Researcher: The target is bacterial polyribonucleotide nucleotidyltransferase: MKIAATDGDKAQHAIRRIEEITAEIEVGRIYNGKVTRIVDFGAFVAIGGGKEGLVHISQIADKRVEKVTDYLQMGQEVPVKVLEVDRQGRVRLSIKEATEQTPSAAAPEAPAAEQGE

The starting antibody, numbered sequentially along its heavy (HC) and light (LC) chains, is: VH: QVQLVQSGAEVKKPGASVKVSCKGSGYSFRVYVIHWVRQAPGQRLEWIGEIDLSNGIPYYNQKFKGRVTLTVDISASTAYMELSSLRSEDTAVYYCARLDLWVGPPDDGGVWGQGTLVTVSS VL: DVVMTQSPLSLPVTPGEPASISCRSSQSLVDSQGYNYLNWYLQKPGQSPQLLIYGASNRASGVPDRFSGSGSGTDFTLKISRVEAEDVGVYYCMQALKRPITFGQGTKVEIK

Modeller: Every structure and outcome here comes from computation, and none from measurement.

Researcher: The first design is HC Asp107→Ser/LC Ala96→Phe. The aspartate pairs with target Arg87 but lies near the like-charged Asp86, and the alanine grazes target Phe41. What happens?

Modeller: Computed binding goes up, making this the working design. The serine only brushes target Gln88 and Arg90. The phenylalanine rests against target Phe41, while LC Tyr37 loses that contact and LC Leu97 leaves target Val39. Aromatic packing, relief of repulsion or both may explain the gain.

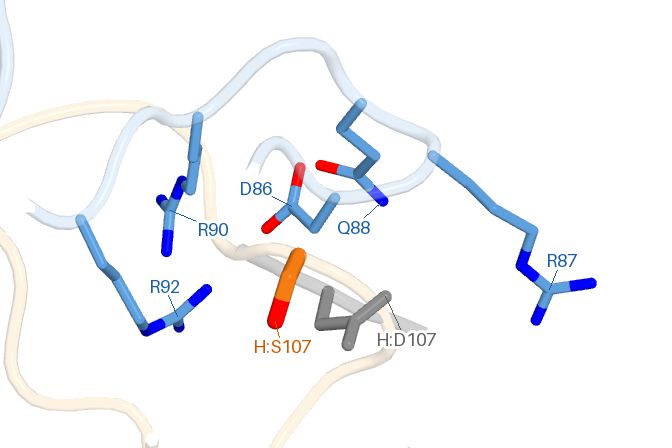
HC Asp107→Ser, with the old side chain gray, the new one orange, and target residues including Asp86, Arg87 and Arg90 blue. Dashes in these pictures mark polar contacts in a single prediction; the text counts only contacts that most of the models share.

Researcher: What about HC Leu101→Trp/LC Leu97→His? The first leucine lies against target Phe41, and the second just reaches target Asp40.

Modeller: That comes out behind the working design in the prediction and is dropped. Both replacements keep those contacts, and LC Tyr37 regains target Phe41, so the contacts don't explain the loss.

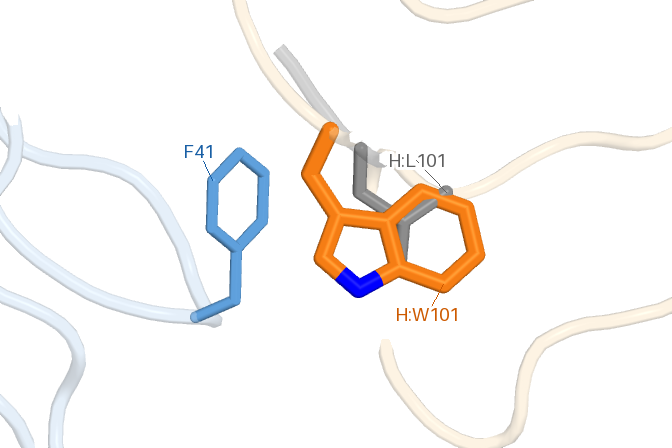
HC Leu101→Trp beside target Phe41.

Researcher: And HC Asp52→Thr/HC Trp102→Glu? The aspartate hydrogen-bonds to target Ser58 and Gln59. The tryptophan, in CDR-H3, covers target Phe44, Leu54, Arg90, Val91 and Arg92.

Modeller: The pair is predicted to bind worse, so neither stays. Threonine bonds to target His56 and Ser58 but misses Gln59. Glutamate forms salt bridges with both arginines but gives up target Phe44 and Val91, and HC Leu101 leaves target Phe41. New charge pairs may not repay the lost nonpolar packing, though either swap could be responsible.

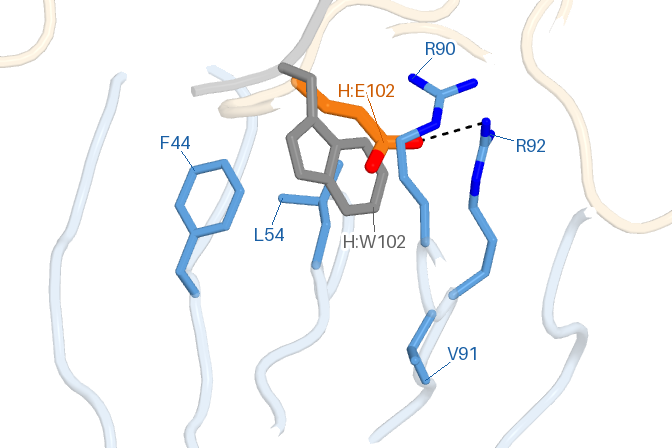
HC Trp102→Glu among target Phe44, Leu54, Arg90, Val91 and Arg92.

Researcher: How does HC Pro58→Thr fare? This CDR-H2 proline's backbone hydrogen-bonds to target Arg64.

Modeller: It is predicted to be helpful and joins the working design. Threonine makes the same bond, so no new contact accounts for the gain. Perhaps the loop settles more easily without proline's rigid ring.

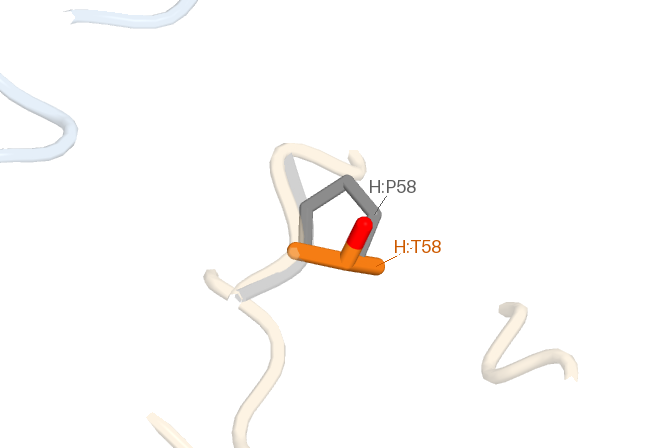
HC Pro58→Thr, with no target residue close enough to be drawn.

Researcher: Take HC Ser28→Tyr/HC Glu50→Asn. The serine has no lasting target contact, and the glutamate hydrogen-bonds to target His56.

Modeller: Computed binding hardly moves, and the working design stands. Tyrosine finds no partner and asparagine only skims His56, while LC Arg99 gains a salt bridge to target Asp40. The glutamate's bond may be dispensable, or its loss offset.

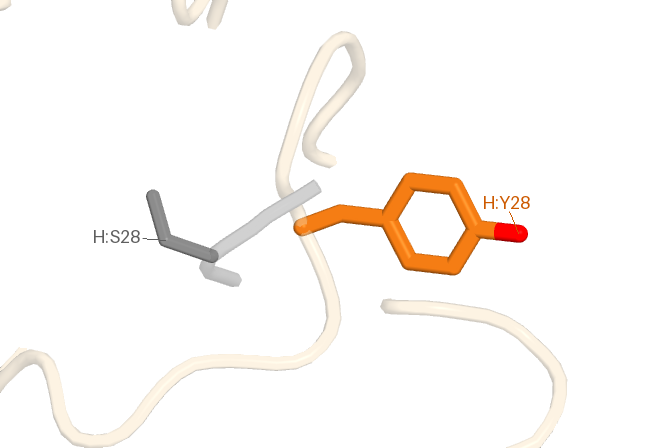
HC Ser28→Tyr, with the old binder laid onto the new pose and no target residue near enough to draw.

Researcher: What of HC Val31→Tyr/HC Tyr59→Met? The valine touches target Leu83 and Glu84. The existing tyrosine lies against target Ile57 and Arg64 and bonds to the backbone of Val65.

Modeller: This design is predicted to bind far more weakly and is set aside. HC Tyr31 packs only against target Leu83, methionine scarcely reaches the old ring's partners, and HC Ile57 loses target Arg64. Removing that ring and its hydroxyl is a likely cause, though the swap isn't isolated.

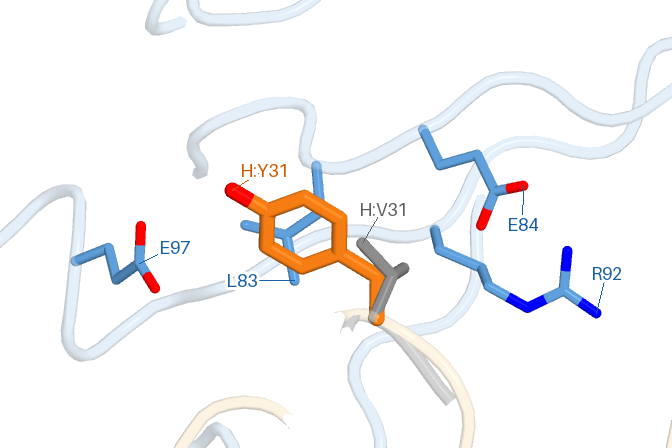
HC Val31→Tyr near target Leu83, Glu84, Arg92 and Glu97.

Researcher: And HC Ser28→Asn/HC Leu53→Pro? Neither old residue, in CDR-H1 and CDR-H2 respectively, touches the target consistently.

Modeller: Together they come out ahead in the prediction, and both are kept. Asparagine just brushes target Glu84, and proline has no steady partner. Salt bridges form from HC Arg30 to target Glu97 and from LC Arg99 to target Asp40, while one from HC Asp100 to target Arg90 disappears. The benefit may be indirect, through loop shape.

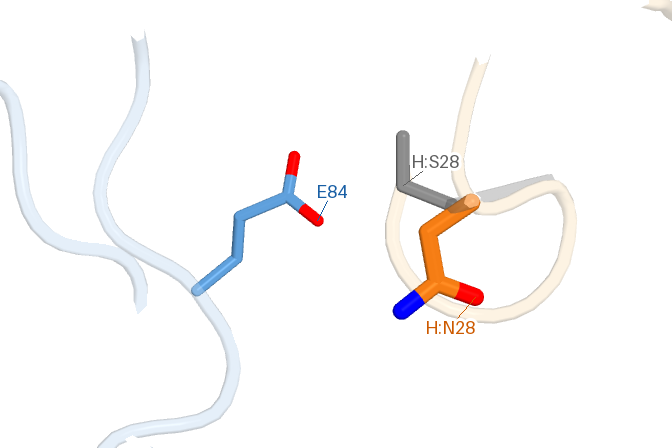
HC Ser28→Asn beside target Glu84.

Researcher: What does HC Tyr32→His do? The tyrosine hydrogen-bonds to target Glu84 and leans on both it and Arg92.

Modeller: It is predicted to be harmless, but brings no gain and isn't kept. Histidine preserves those contacts, which suggests that either polar ring suits this spot.

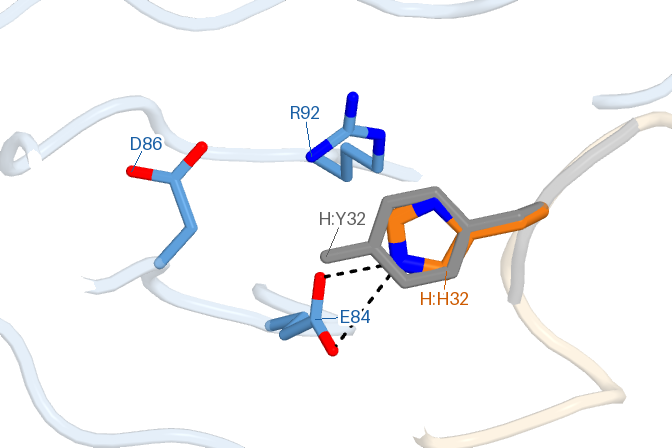
HC Tyr32→His with target Glu84, Asp86 and Arg92.

Researcher: Consider HC Asn55→Arg/LC Asp31→Gly. The asparagine bonds to the backbone of target Ser58, and the aspartate forms a salt bridge with target Arg37.

Modeller: Computed binding goes down sharply, so the working design is unchanged. Glycine loses the bridge. Arginine trades the backbone bond for bridges to target Asp62 and Glu100, but presses against the positive Lys96. Both the lost contacts and the repulsion may contribute.

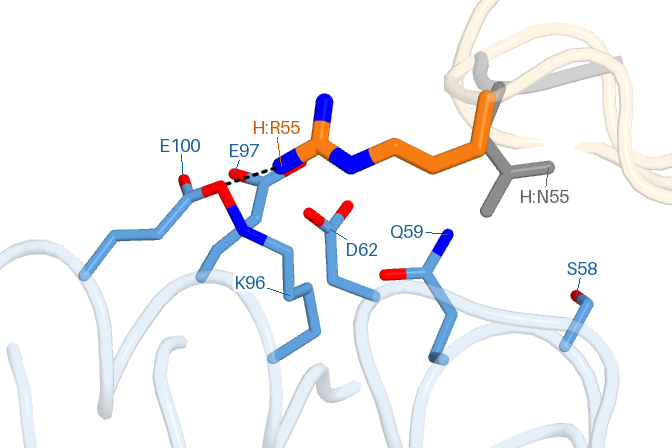
HC Asn55→Arg among target Ser58, Asp62, Lys96 and Glu100.

Researcher: How about HC Val103→Glu/LC Arg99→Ser? The valine sits against target Arg37 and Phe44. The LC arginine holds target Asp40 through hydrogen bonds and a salt bridge.

Modeller: The combination is predicted to be harmful and is left out. Glutamate keeps the packing and pairs with target Arg37, but approaches the negative Glu52. Serine retains only its own backbone's bond to Asp40. The new bridge probably can't offset that repulsion and the missing arginine.

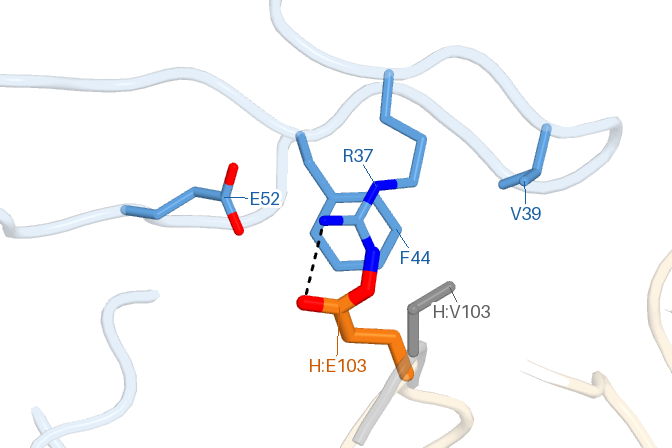
HC Val103→Glu with target Arg37, Val39, Phe44 and Glu52.

Researcher: And HC Asp52→Asn/LC Arg99→Pro? The aspartate bonds to target Ser58 and Gln59, and the arginine to target Asp40.

Modeller: That falls far behind in the prediction and is discarded. Asparagine keeps Ser58 but loses Gln59, and proline merely rests against Asp40. LC Gln33 also loses its bond to the backbone of target Thr36. Proline has neither a charge nor a backbone NH, which may help explain a larger drop than in the serine design, although the accompanying swaps differ.

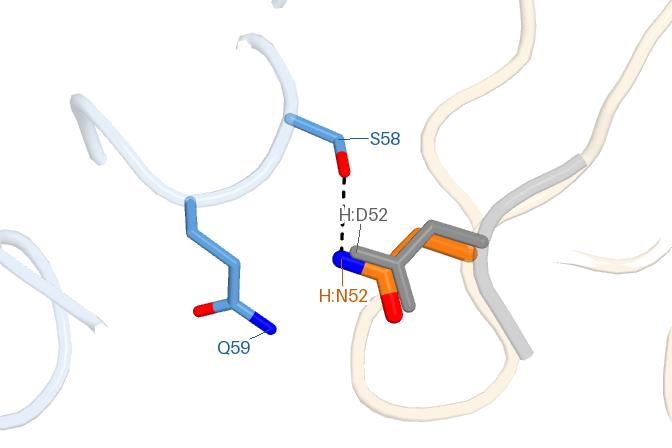
HC Asp52→Asn beside target Ser58 and Gln59.

Researcher: What happens with HC Pro106→Thr? This CDR-H3 proline bonds through its backbone to target Arg90.

Modeller: Predicted binding stays about level, so the proline remains. Threonine keeps the bond. HC Asp100 gains bridges to target Arg90 and Arg92, but HC Pro105 loses its bond to Arg90 and HC Asp108 nears target Asp86. These shifts may cancel.

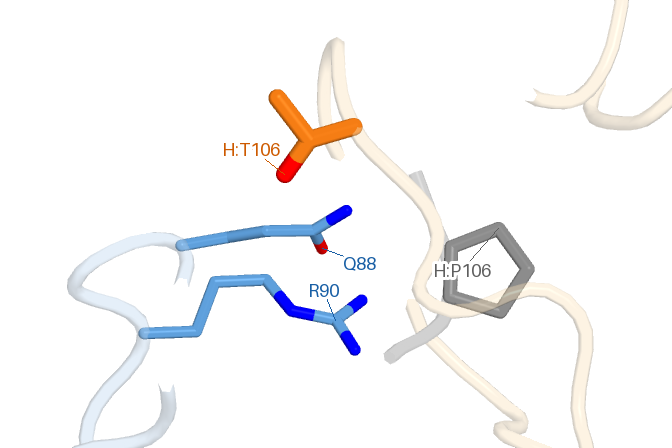
HC Pro106→Thr near target Gln88 and Arg90, with the old binder laid onto the new pose.

Researcher: What about HC Asn55→Tyr/HC Tyr59→Leu? The old residues bond to the target backbone at Ser58 and Val65 respectively, and HC Tyr59 also covers target Ile57 and Arg64.

Modeller: It is predicted to bind much worse, and neither swap is adopted. The new tyrosine meets target Gln59 and Lys96 and bonds to Glu97, but leucine makes no lasting contact, and HC Ile57 again loses target Arg64. The parallel with methionine points to a need for tyrosine at HC 59, though losing the asparagine may also matter.

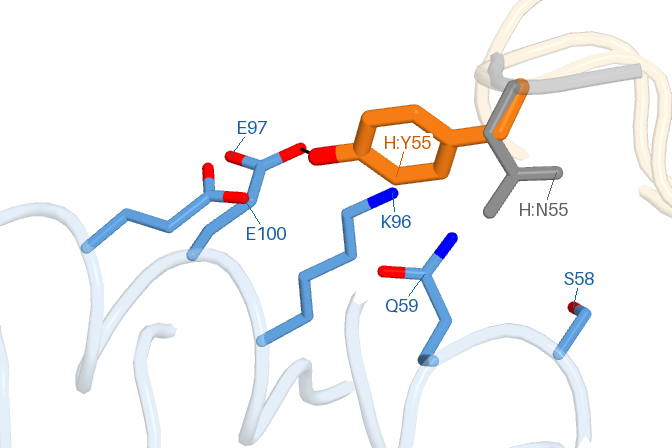
HC Asn55→Tyr among target Ser58, Gln59, Lys96 and Glu97.

Researcher: And HC Asp52→Asn/HC Val103→Leu? The aspartate links target Ser58 and Gln59, while the valine touches target Arg37 and Phe44.

Modeller: Computed binding goes down, leaving the working design as it is. Leucine keeps valine's partners, while asparagine again misses Gln59. That missing bond is a plausible cause, though leucine's extra bulk can't be excluded.

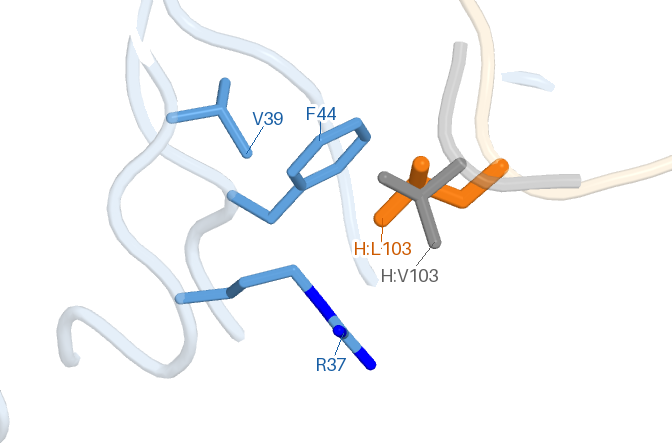
HC Val103→Leu with target Arg37, Val39 and Phe44.

Researcher: Which design ranks highest overall?

Modeller: The one carrying HC Ser28→Asn/HC Leu53→Pro/HC Pro58→Thr/HC Asp107→Ser/LC Ala96→Phe, which is predicted to bind far better than the start: VH: QVQLVQSGAEVKKPGASVKVSCKGSGYNFRVYVIHWVRQAPGQRLEWIGEIDPSNGITYYNQKFKGRVTLTVDISASTAYMELSSLRSEDTAVYYCARLDLWVGPPSDGGVWGQGTLVTVSS VL: DVVMTQSPLSLPVTPGEPASISCRSSQSLVDSQGYNYLNWYLQKPGQSPQLLIYGASNRASGVPDRFSGSGSGTDFTLKISRVEAEDVGVYYCMQFLKRPITFGQGTKVEIK

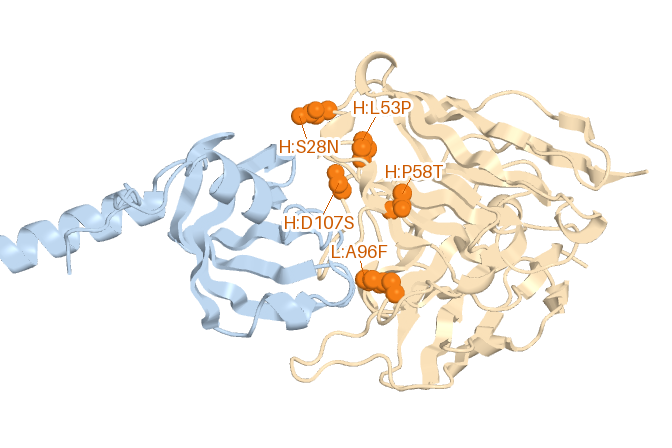
The whole final complex, with the target pale blue, the binder pale orange, and side chains that differ from the start as orange spheres.

Researcher: What does this target want from a binder?

Modeller: The predictions favor nonpolar cover for target Phe41, Phe44 and Leu54, supplied by LC Phe96 and HC Leu101, Trp102 and Val103. Along CDR-H2, they favor HC Tyr59 against target Ile57 and Arg64, with short polar side chains, HC Asp52 and Asn55, bonding around target Ser58 and Gln59. They also favor complementary charges, with LC Asp31 at target Arg37 and LC Arg99 at target Asp40, and a neutral HC Ser107 beside target Asp86. Threonine is preferred to proline at HC 58, and tyrosine or histidine serves at HC 32.

Most swaps come in pairs, so individual credit is tentative. Still, the predictions argue against removing the rings at HC 59 and 102, giving up the bond from HC 52 to target Gln59, or adding salt bridges at the cost of existing packing or a nearby like charge.